An antibody Fv against a Streptomyces acyl carrier protein

A glycine marked the centre of the site on the Streptomyces acyl carrier protein, opening a loop just beyond the acidic end of a helix. The rest of the site came mostly from the alanine-rich C-terminal helix and its tail.

Target sequence: MTSSAAPLTTTEGIQTWLRARVSHYVNIPVEQIRIDVRLTDYGMDSLAALTFSGEIEDEYGIEVPATMAWDHPTIVAISVLLRRRIDDAATAS

Starting Fv: VH: QVHLEESGGGLVKPGGSLRLSCVASGFTFGVNIMSWIRQAPGKGLEWLSYINGDGSKTSNADSMKGRFTISRDNARSSLYLQVHSLRVEDTAVYYCARGRWDYEHKSNFLKHWGQGTLVTVSS VL: QSALTQPPSASGTPGQRVTISCSGSSSNIGGNVVHWYQQLPGTAPKLLIYSNNERPSGVPDRFSGSRSGTSASLAISGLRSEDEADYYCAAFDSSVGLGVFGTGTKVTVL

The predicted pose of the binder on its target:
Amino acid sequence: MTSSAAPLTTTEGIQTWLRARVSHYVNIPVEQIRIDVRLTDYGMDSLAALTFSGEIEDEYGIEVPATMAWDHPTIVAISVLLRRRIDDAATAS
Amino acid sequence: QVHLEESGGGLVKPGGSLRLSCVASGFTFGVNIMSWIRQAPGKGLEWLSYINGDGSKTSNADSMKGRFTISRDNARSSLYLQVHSLRVEDTAVYYCARGRWDYEHKSNFLKHWGQGTLVTVSS
Amino acid sequence: QSALTQPPSASGTPGQRVTISCSGSSSNIGGNVVHWYQQLPGTAPKLLIYSNNERPSGVPDRFSGSRSGTSASLAISGLRSEDEADYYCAAFDSSVGLGVFGTGTKVTVL
């Protein structure tokens, strides 16, 4: 019997989830997705980036900026943004 | 793909108790603010309570008067409302709702709703 | 009383513009953004407008919202028969520590 699922709010958990979703959108094996490479270098276009952003919002229950893929172009940068917004939601009154 | 399904409603006598449940799927449940809302027949919406992602913070309407307790089990992707000392005026449809957090406005809005479970309090 | 005040009803003919007011106080609308929910007959509410004026995907642009002072407004332009529903505003209320809903407005399409 496994324990409760690891919190997806950890940096590692968020980055693991993001790598899996980027792998899906760019059709590259997840093992080859690095967190410090620009998403456009994997061939992610504007439509895929918009769909990816919506999936993030729906998965994590937070709003992300319309400019996310331009202002935060790597998985590591996106994970910093997400962690901050998830943590802020956790302290909501 | 997000789905919320409430259960546990039914007919109960005044003074009785129920546990309402909401099973969630299609999202990372443990990070989301969750809420209970009720609507008496022919009446408006009343926000009863919310609970943050890890369950460490809750907020409750005065109408609950310590008779209702919100809780969650993140391992089961489930939200609960334990209702005690029920009164006729507690007759309502009880909705589970998933919050969406807007960082810029520090505001929680209810993006996804279940279809509700009916609680009828009658002698 | 924690409720935001809305007119109990509003009506129009197809194609008309209908507005719904939502009146609050400094503890709610005066300091916090307003959200709007639509409840079609016999269904659960759904999000219509969030953070004063933002539309979720799938909500037509004929729905718009605004906030000024301690009041908010929802406008429905180009009224259609499918818009016949109950409409609720909502905002966080710092004195309660929780969101509060408006009293609700039934829109009738004549």
């Amino acid at each position: 019997m496994t324990s409760s699922a690891a919190p997806l709010t950890t940096t590692e958990g968020i980055q693991t989830w993001l790598r899996a979703r980027v792998s899906h959108y760019v059709n590259i094996p997840v093992e080859q997705i690095r967190i410090d490479v620009r998403l456009t270098d994997y061939g992610m276009d504007s439509l895929a980036a918009l769909t990816f952003s919506g999936e993030i919002e729906d998965e994590y229950g937070i709003e992300v900026p319309a400019t996310m893929a331009w202002d935060h172009p790597t998985i590591v940068a996106i994970s910093v943004l997400l962690r901050r917004r998830i943590d802020d939601a956790a302290t909501a009154s | 793909q997000v789905h919320l399904e409430e259960s546990g409603g039914g007919l109960v006598k005044p003074g009785g108790s129920l546990r309402l449940s909401c099973v969630a799927s299609g999202f990372t449940f443990g990070v989301n603010i969750m809420s209970w809302i009720r609507q008496a027949p022919g009446k408006g919406l009343e926000w009863l309570s919310y609970i943050n992602g890890d369950g460490s913070k809750t907020s409750n309407a005065d109408s609950m008067k310590g008779r209702f307790t919100i809780s969650r089990d993140n391992a089961r992707s489930s939200l609960y409302l334990q209702v005690h000392s029920l009164r006729v005026e507690d007759t309502a449809v009880y909705y589970c709702a998933r919050g969406r957090w807007d960082y810029e406005h520090k505001s929680n809005f209810l993006k996804h709703w279940g279809q509700g479970t009916l609680v009828t309090v009658s002698s | 009383q924690s409720a935001l005040t809305q007119p109990p009803s509003a009506s129009g003919t197809p194609g008309q513009r209908v507005t719904i007011s939502c009146s609050g106080s400094s503890s709610n609308i005066g300091g916090n953004v307003v959200h709007w929910y639509q409840q079609l007959p016999g269904t659960a509410p759904k999000l219509l407008i969030y953070s004063n004026n933002e539309r979720p995907s799938g909500v037509p642009d004929r729905f718009s919202g605004s906030r000024s002072g301690t009041s908010a407004s929802l406008a429905i332009s180009g009224l259609r028969s499918e818009d016949e529903a109950d409409y609720y505003c909502a905002a966080f209320d710092s004195s309660v520590g929780l969101g509060v809903f408006g009293t609700g407005t039934k829109v009738t399409v004549l």

All structures and effects on binding described here came from computational prediction, and none was measured in a laboratory. Binder residues are marked VH or VL and numbered sequentially along each chain; unmarked residues belong to the target.

The first design introduced VH p.Tyr103Pro in CDR-H3, where the tyrosine had rested against Arg85 and Asp88. It gave a predicted gain and became the current lead. Proline kept the Arg85 contact, and neighbouring VH Asp102 now reached Glu63, suggesting that a stiffer backbone had usefully shaped the loop.

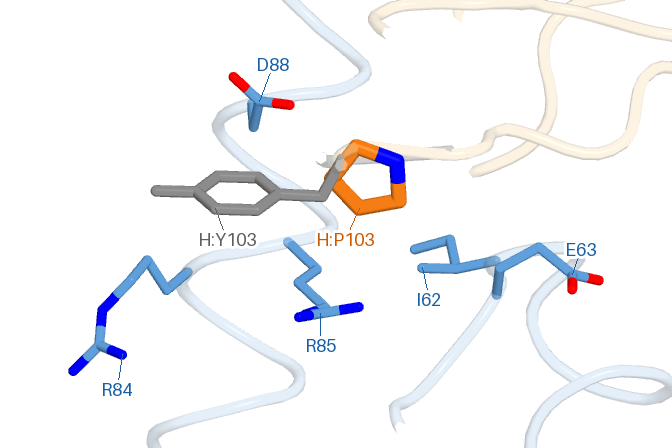
VH p.Tyr103Pro near Glu63, Arg85 and Asp88, with the old side chain gray, the new one orange and target residues blue. These views use one predicted model apiece and draw its polar contacts as dashes; the text follows the consensus of the predictions, so the two can differ.

VH p.Arg100Tyr replaced an arginine that formed salt bridges with Asp58 and Glu63, hydrogen-bonded to the Glu57 backbone and lay along Gly61 and Ile62. The design scored above the current lead and replaced it. Tyrosine touched Glu57, Asp58 and Gly61 and hydrogen-bonded to Asp58, which also gained a salt bridge from VH Lys111. Despite the acidic surroundings, this position apparently needed no charge.

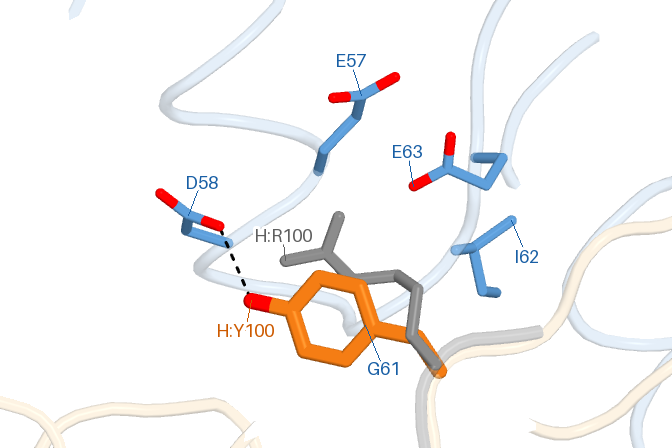
VH p.Arg100Tyr beside Glu57, Asp58, Gly61 and Glu63.

VH p.Gly99Pro altered the adjacent glycine, which only grazed Gly61. A large predicted loss followed, and the edit was dropped. The complex could not be modelled reliably, so no contacts explained the result; proline may have forbidden a backbone conformation that the loop required.

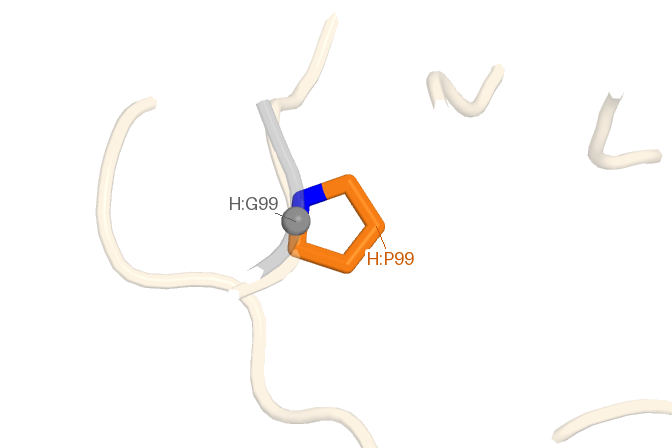
VH p.Gly99Pro, with no target residue near enough to be drawn.

In CDR-H1, VH p.Ile33Met exchanged a residue in marginal contact with Ala89 and Ala92. The predicted effect was negative, and isoleucine stayed. Methionine settled against Ala89 and VH Tyr50 reached Ala92, but VH Thr28 parted from Tyr60. The longer side chain may have displaced the binder from the acidic helix.

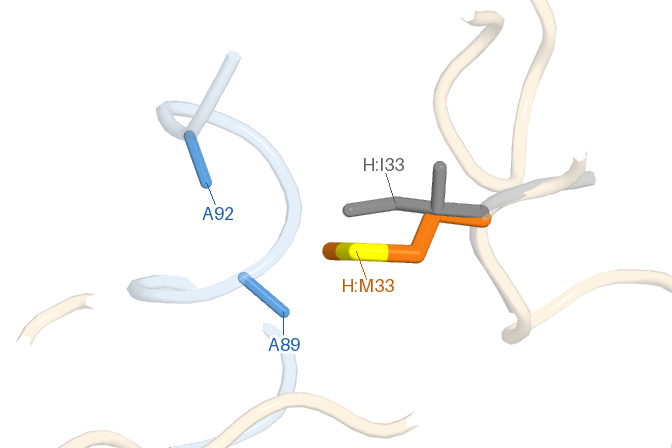
VH p.Ile33Met facing Ala89 and Ala92.

VH p.Lys111Arg changed the CDR-H3 lysine that paired with Asp58. The design scored level with the current lead and was not adopted. Arginine found no lasting partner, and VH Tyr100 no longer lay against Asp58, which implied that the salt bridge contributed little.

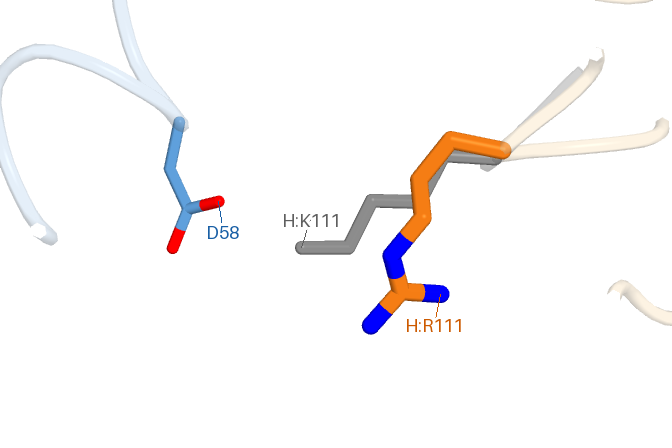
VH p.Lys111Arg and Asp58.

The next design combined VH p.Phe27Arg, VH p.Ile33Asn and VL p.Phe92Ser. The VH phenylalanine had brushed Asp58 and Glu59, the isoleucine had brushed Ala89 and Ala92, and the VL phenylalanine had leaned on Ser93. Far inferior by the score, the combination was discarded. Arginine drew closer to the two acids, but the other new residues held no stable contact. VH Thr28 lost its main-chain pairing with Glu59 and its Tyr60 contact, while VH Val31 left Ile86. Removing hydrophobic bulk may have unsettled CDR-H1, though no single edit could be blamed.

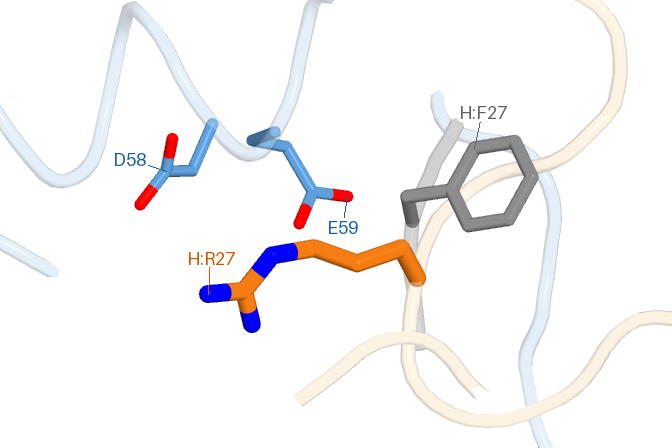
VH p.Phe27Arg next to Asp58 and Glu59.

VH p.Tyr50Gln, VH p.Arg98Leu and VH p.Tyr100Thr were also tried together. The original residues had hydrogen-bonded, respectively, to the Ser93 backbone, to the Asp58 and Glu59 backbone, and to Asp58. This design scored far below the current lead, which was retained. Glutamine scarcely reached Ser93, leucine made no persistent contact, and threonine shifted to Ile62 and Glu63. VH Lys111 gained a salt bridge to Glu57, but VH Asp102 approached the like-charged Glu63, and VH Thr28 and VH Val31 again lost contacts. Arginine suits the exposed carbonyls at a helix end, so its removal was one plausible cause.

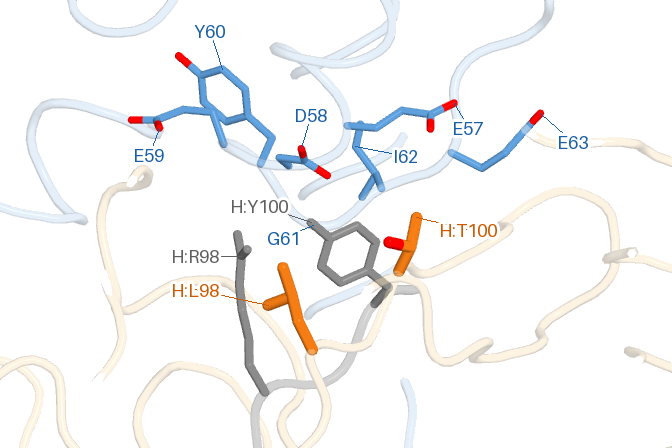
VH p.Tyr100Thr and VH p.Arg98Leu along the stretch from Glu57 to Glu63.

VH p.Tyr100Asn, made alone, removed the ring lying against Glu57, Asp58 and Gly61. The predicted effect was positive, and the edit was carried forward. Asparagine touched only Gly61, but VH Asn32 gained a hydrogen bond to that glycine's backbone, VH Pro103 met Glu63, and VH Val31 moved from Thr9 and Tyr60 to Ile62. VH Trp101 lost its hydrogen bond to Asp88. A smaller side chain probably let both CDRs close around the target loop.

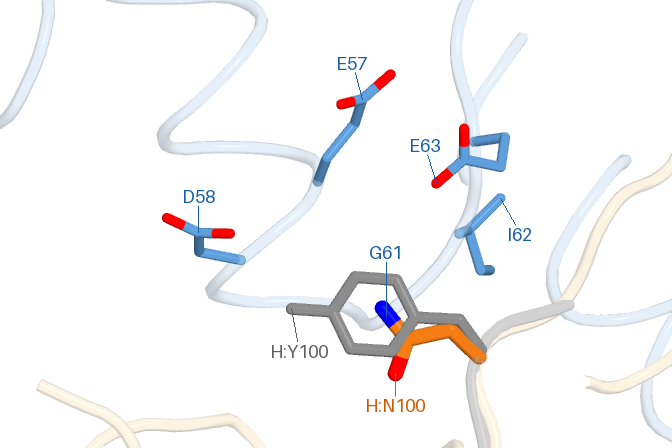
VH p.Tyr100Asn with Glu57, Asp58, Gly61 and Ile62.

Another design joined VH p.Thr28His, VH p.Tyr50Leu and VH p.Asn100Ala. Threonine had hydrogen-bonded to Glu59 and touched Leu8 and Tyr60, tyrosine had skimmed Ser93, and asparagine had rested on Gly61. The result was a large predicted loss, and none of the edits was kept. Each replacement retained its predecessor's partners, but a backbone hydrogen bond to Glu59 disappeared, as did the bond from VH Asn32 to Gly61. VH Val31 traded Ile62 and Ile86 for Thr9 and Tyr60. Poorer seating of CDR-H1 was a possible reason, although the edits could not be separated.

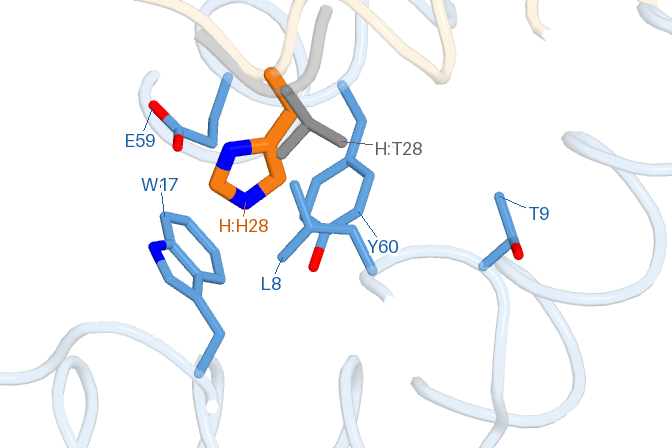
VH p.Thr28His among Leu8, Glu59 and Tyr60.

VH p.Trp101Tyr changed a residue whose backbone paired with Gly61 and Glu63 and which lay against Ile62, Asp88, Ala89 and Ala92. Superior by the score, this design became the current lead. Tyrosine preserved the backbone pairing and the C-terminal contacts, gave up Ile62 and hydrogen-bonded to Asp88, while VH Lys57 lost a bond to the Ala92 backbone. A smaller ring bearing a hydroxyl may have better suited this partly polar surface.

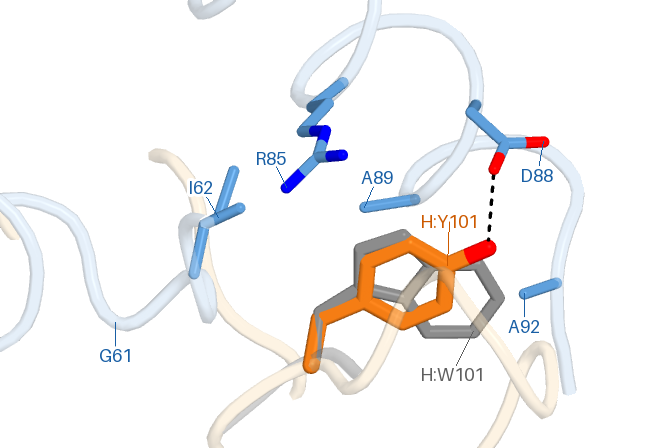
VH p.Trp101Tyr amid Ile62, Asp88, Ala89 and Ala92.

VH p.Asn100Val replaced the amide resting on Gly61 with a nonpolar group. The predicted effect was neutral, so asparagine remained. Valine touched the same glycine, VH Tyr101 reached Ile62, and VH Asp102 came near the negative charge of Glu63. Compactness seemed to matter more here than polarity.

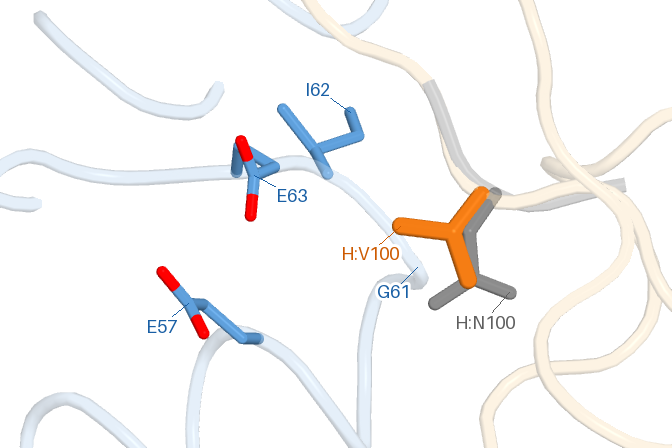
VH p.Asn100Val near Gly61, Ile62 and Glu63.

In the framework, VL p.Tyr50Lys substituted a tyrosine that touched and hydrogen-bonded to Glu63. Neither gain nor loss was predicted, and the current lead stood. Lysine formed a salt bridge with Glu63, perhaps just compensating for the lost ring and hydrogen bond.

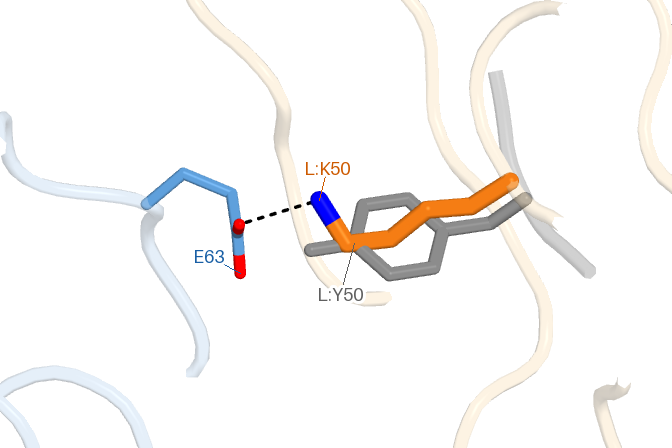
VL p.Tyr50Lys opposite Glu63.

VH p.Asn32Asp put a carboxylate in place of the amide that hydrogen-bonded to the backbone of Tyr60 and Gly61. The design scored far below the current lead and was set aside. No dependable binding geometry emerged. Aspartate probably could not donate the same hydrogen bonds, and it brought negative charge to an already acidic site.

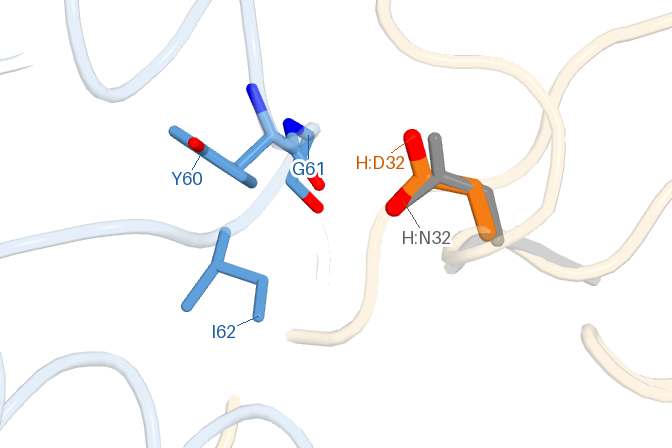
VH p.Asn32Asp, overlaid on the earlier design's pose, beside Tyr60, Gly61 and Ile62.

VH p.Ile33Leu, VH p.Lys106His and VL p.Tyr50Arg came as a group. Isoleucine had grazed Ala92 and Ser93, lysine had formed a salt bridge with Asp88, and tyrosine had hydrogen-bonded to Glu63. Together they produced a predicted gain, and all entered the current lead. Leucine met Ser93, histidine hydrogen-bonded to Thr91 and touched Ala92, and arginine both lay against Glu63 and paired with its charge. VH Asn52 and VH Lys57 gained bonds to the backbone of Ala90 and Thr91, respectively, although VH Tyr101 lost its bond to Asp88. Closer engagement of the C-terminal end may have helped, but the credit belonged to the group.

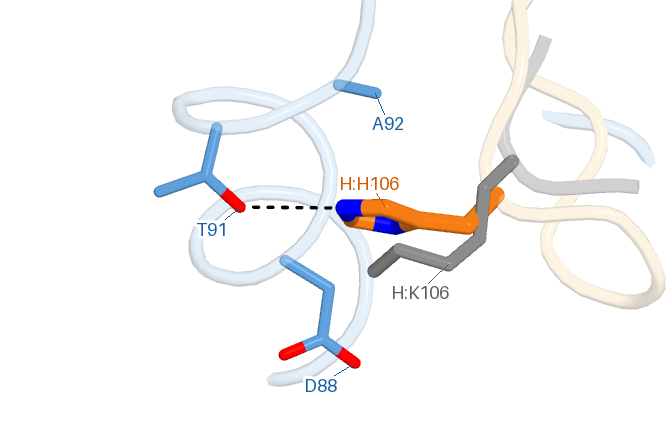
VH p.Lys106His with Asp88, Thr91 and Ala92.

Within CDR-H3, VH p.Arg98Lys, VH p.Ser107Asp and VH p.Phe109Gly were combined. Arginine had bonded to the Asp58 and Glu59 backbone, serine had hardly reached Ala92 and Ser93, and phenylalanine had rested against Glu63. The predicted effect was strongly negative, and the edits were rejected. The binder could not be placed with confidence, leaving the cause uncertain. Lost backbone bonds, added negative charge and a more flexible loop were all possible.

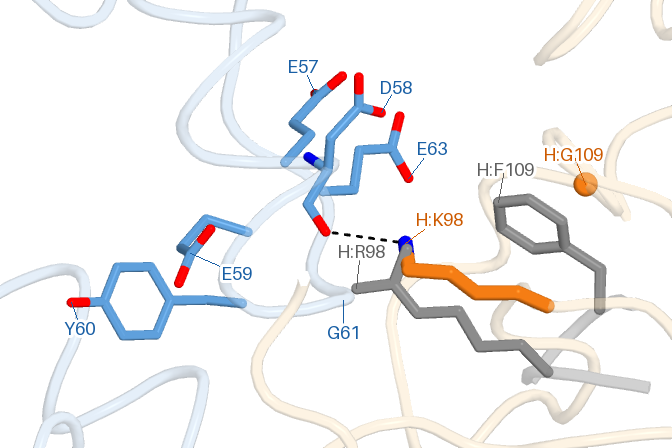
VH p.Arg98Lys and VH p.Phe109Gly around Asp58, Glu59 and Glu63.

The best design overall thus carried VH p.Ile33Leu, VH p.Arg100Asn, VH p.Trp101Tyr, VH p.Tyr103Pro, VH p.Lys106His and VL p.Tyr50Arg. It scored far above the starting Fv, and its interface was predicted with confidence.

Final Fv: VH: QVHLEESGGGLVKPGGSLRLSCVASGFTFGVNLMSWIRQAPGKGLEWLSYINGDGSKTSNADSMKGRFTISRDNARSSLYLQVHSLRVEDTAVYYCARGNYDPEHHSNFLKHWGQGTLVTVSS VL: QSALTQPPSASGTPGQRVTISCSGSSSNIGGNVVHWYQQLPGTAPKLLIRSNNERPSGVPDRFSGSRSGTSASLAISGLRSEDEADYYCAAFDSSVGLGVFGTGTKVTVL

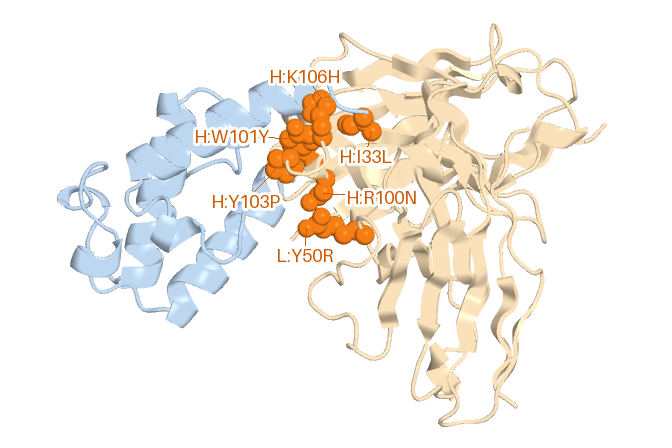
The final complex, with the target pale blue, the binder pale orange and side chains that differ from the start as orange spheres.

The predictions favored a binder that recognised the target's backbone from Asp58 to Glu63, through hydrogen bonds from VH Thr28, VH Asn32, VH Arg98 and the main chain of VH Tyr101. Around that core they preferred glycine at VH 99, a compact residue such as asparagine or valine at VH 100, tyrosine over tryptophan at VH 101, and proline at VH 103. VH Val31 supplied nonpolar contact with Ile62 and Ile86, while VH Leu33 and VH His106 at the C-terminal end and VL Arg50 at Glu63 were favored as a set. The predictions argued against aspartate at VH 32, proline at VH 99 and methionine at VH 33, and against the combinations that removed VH Arg98 or disturbed CDR-H1. Acidic as the site was, salt bridges alone were a poor guide to predicted binding, which appeared to depend more on a close fit to the glycine loop.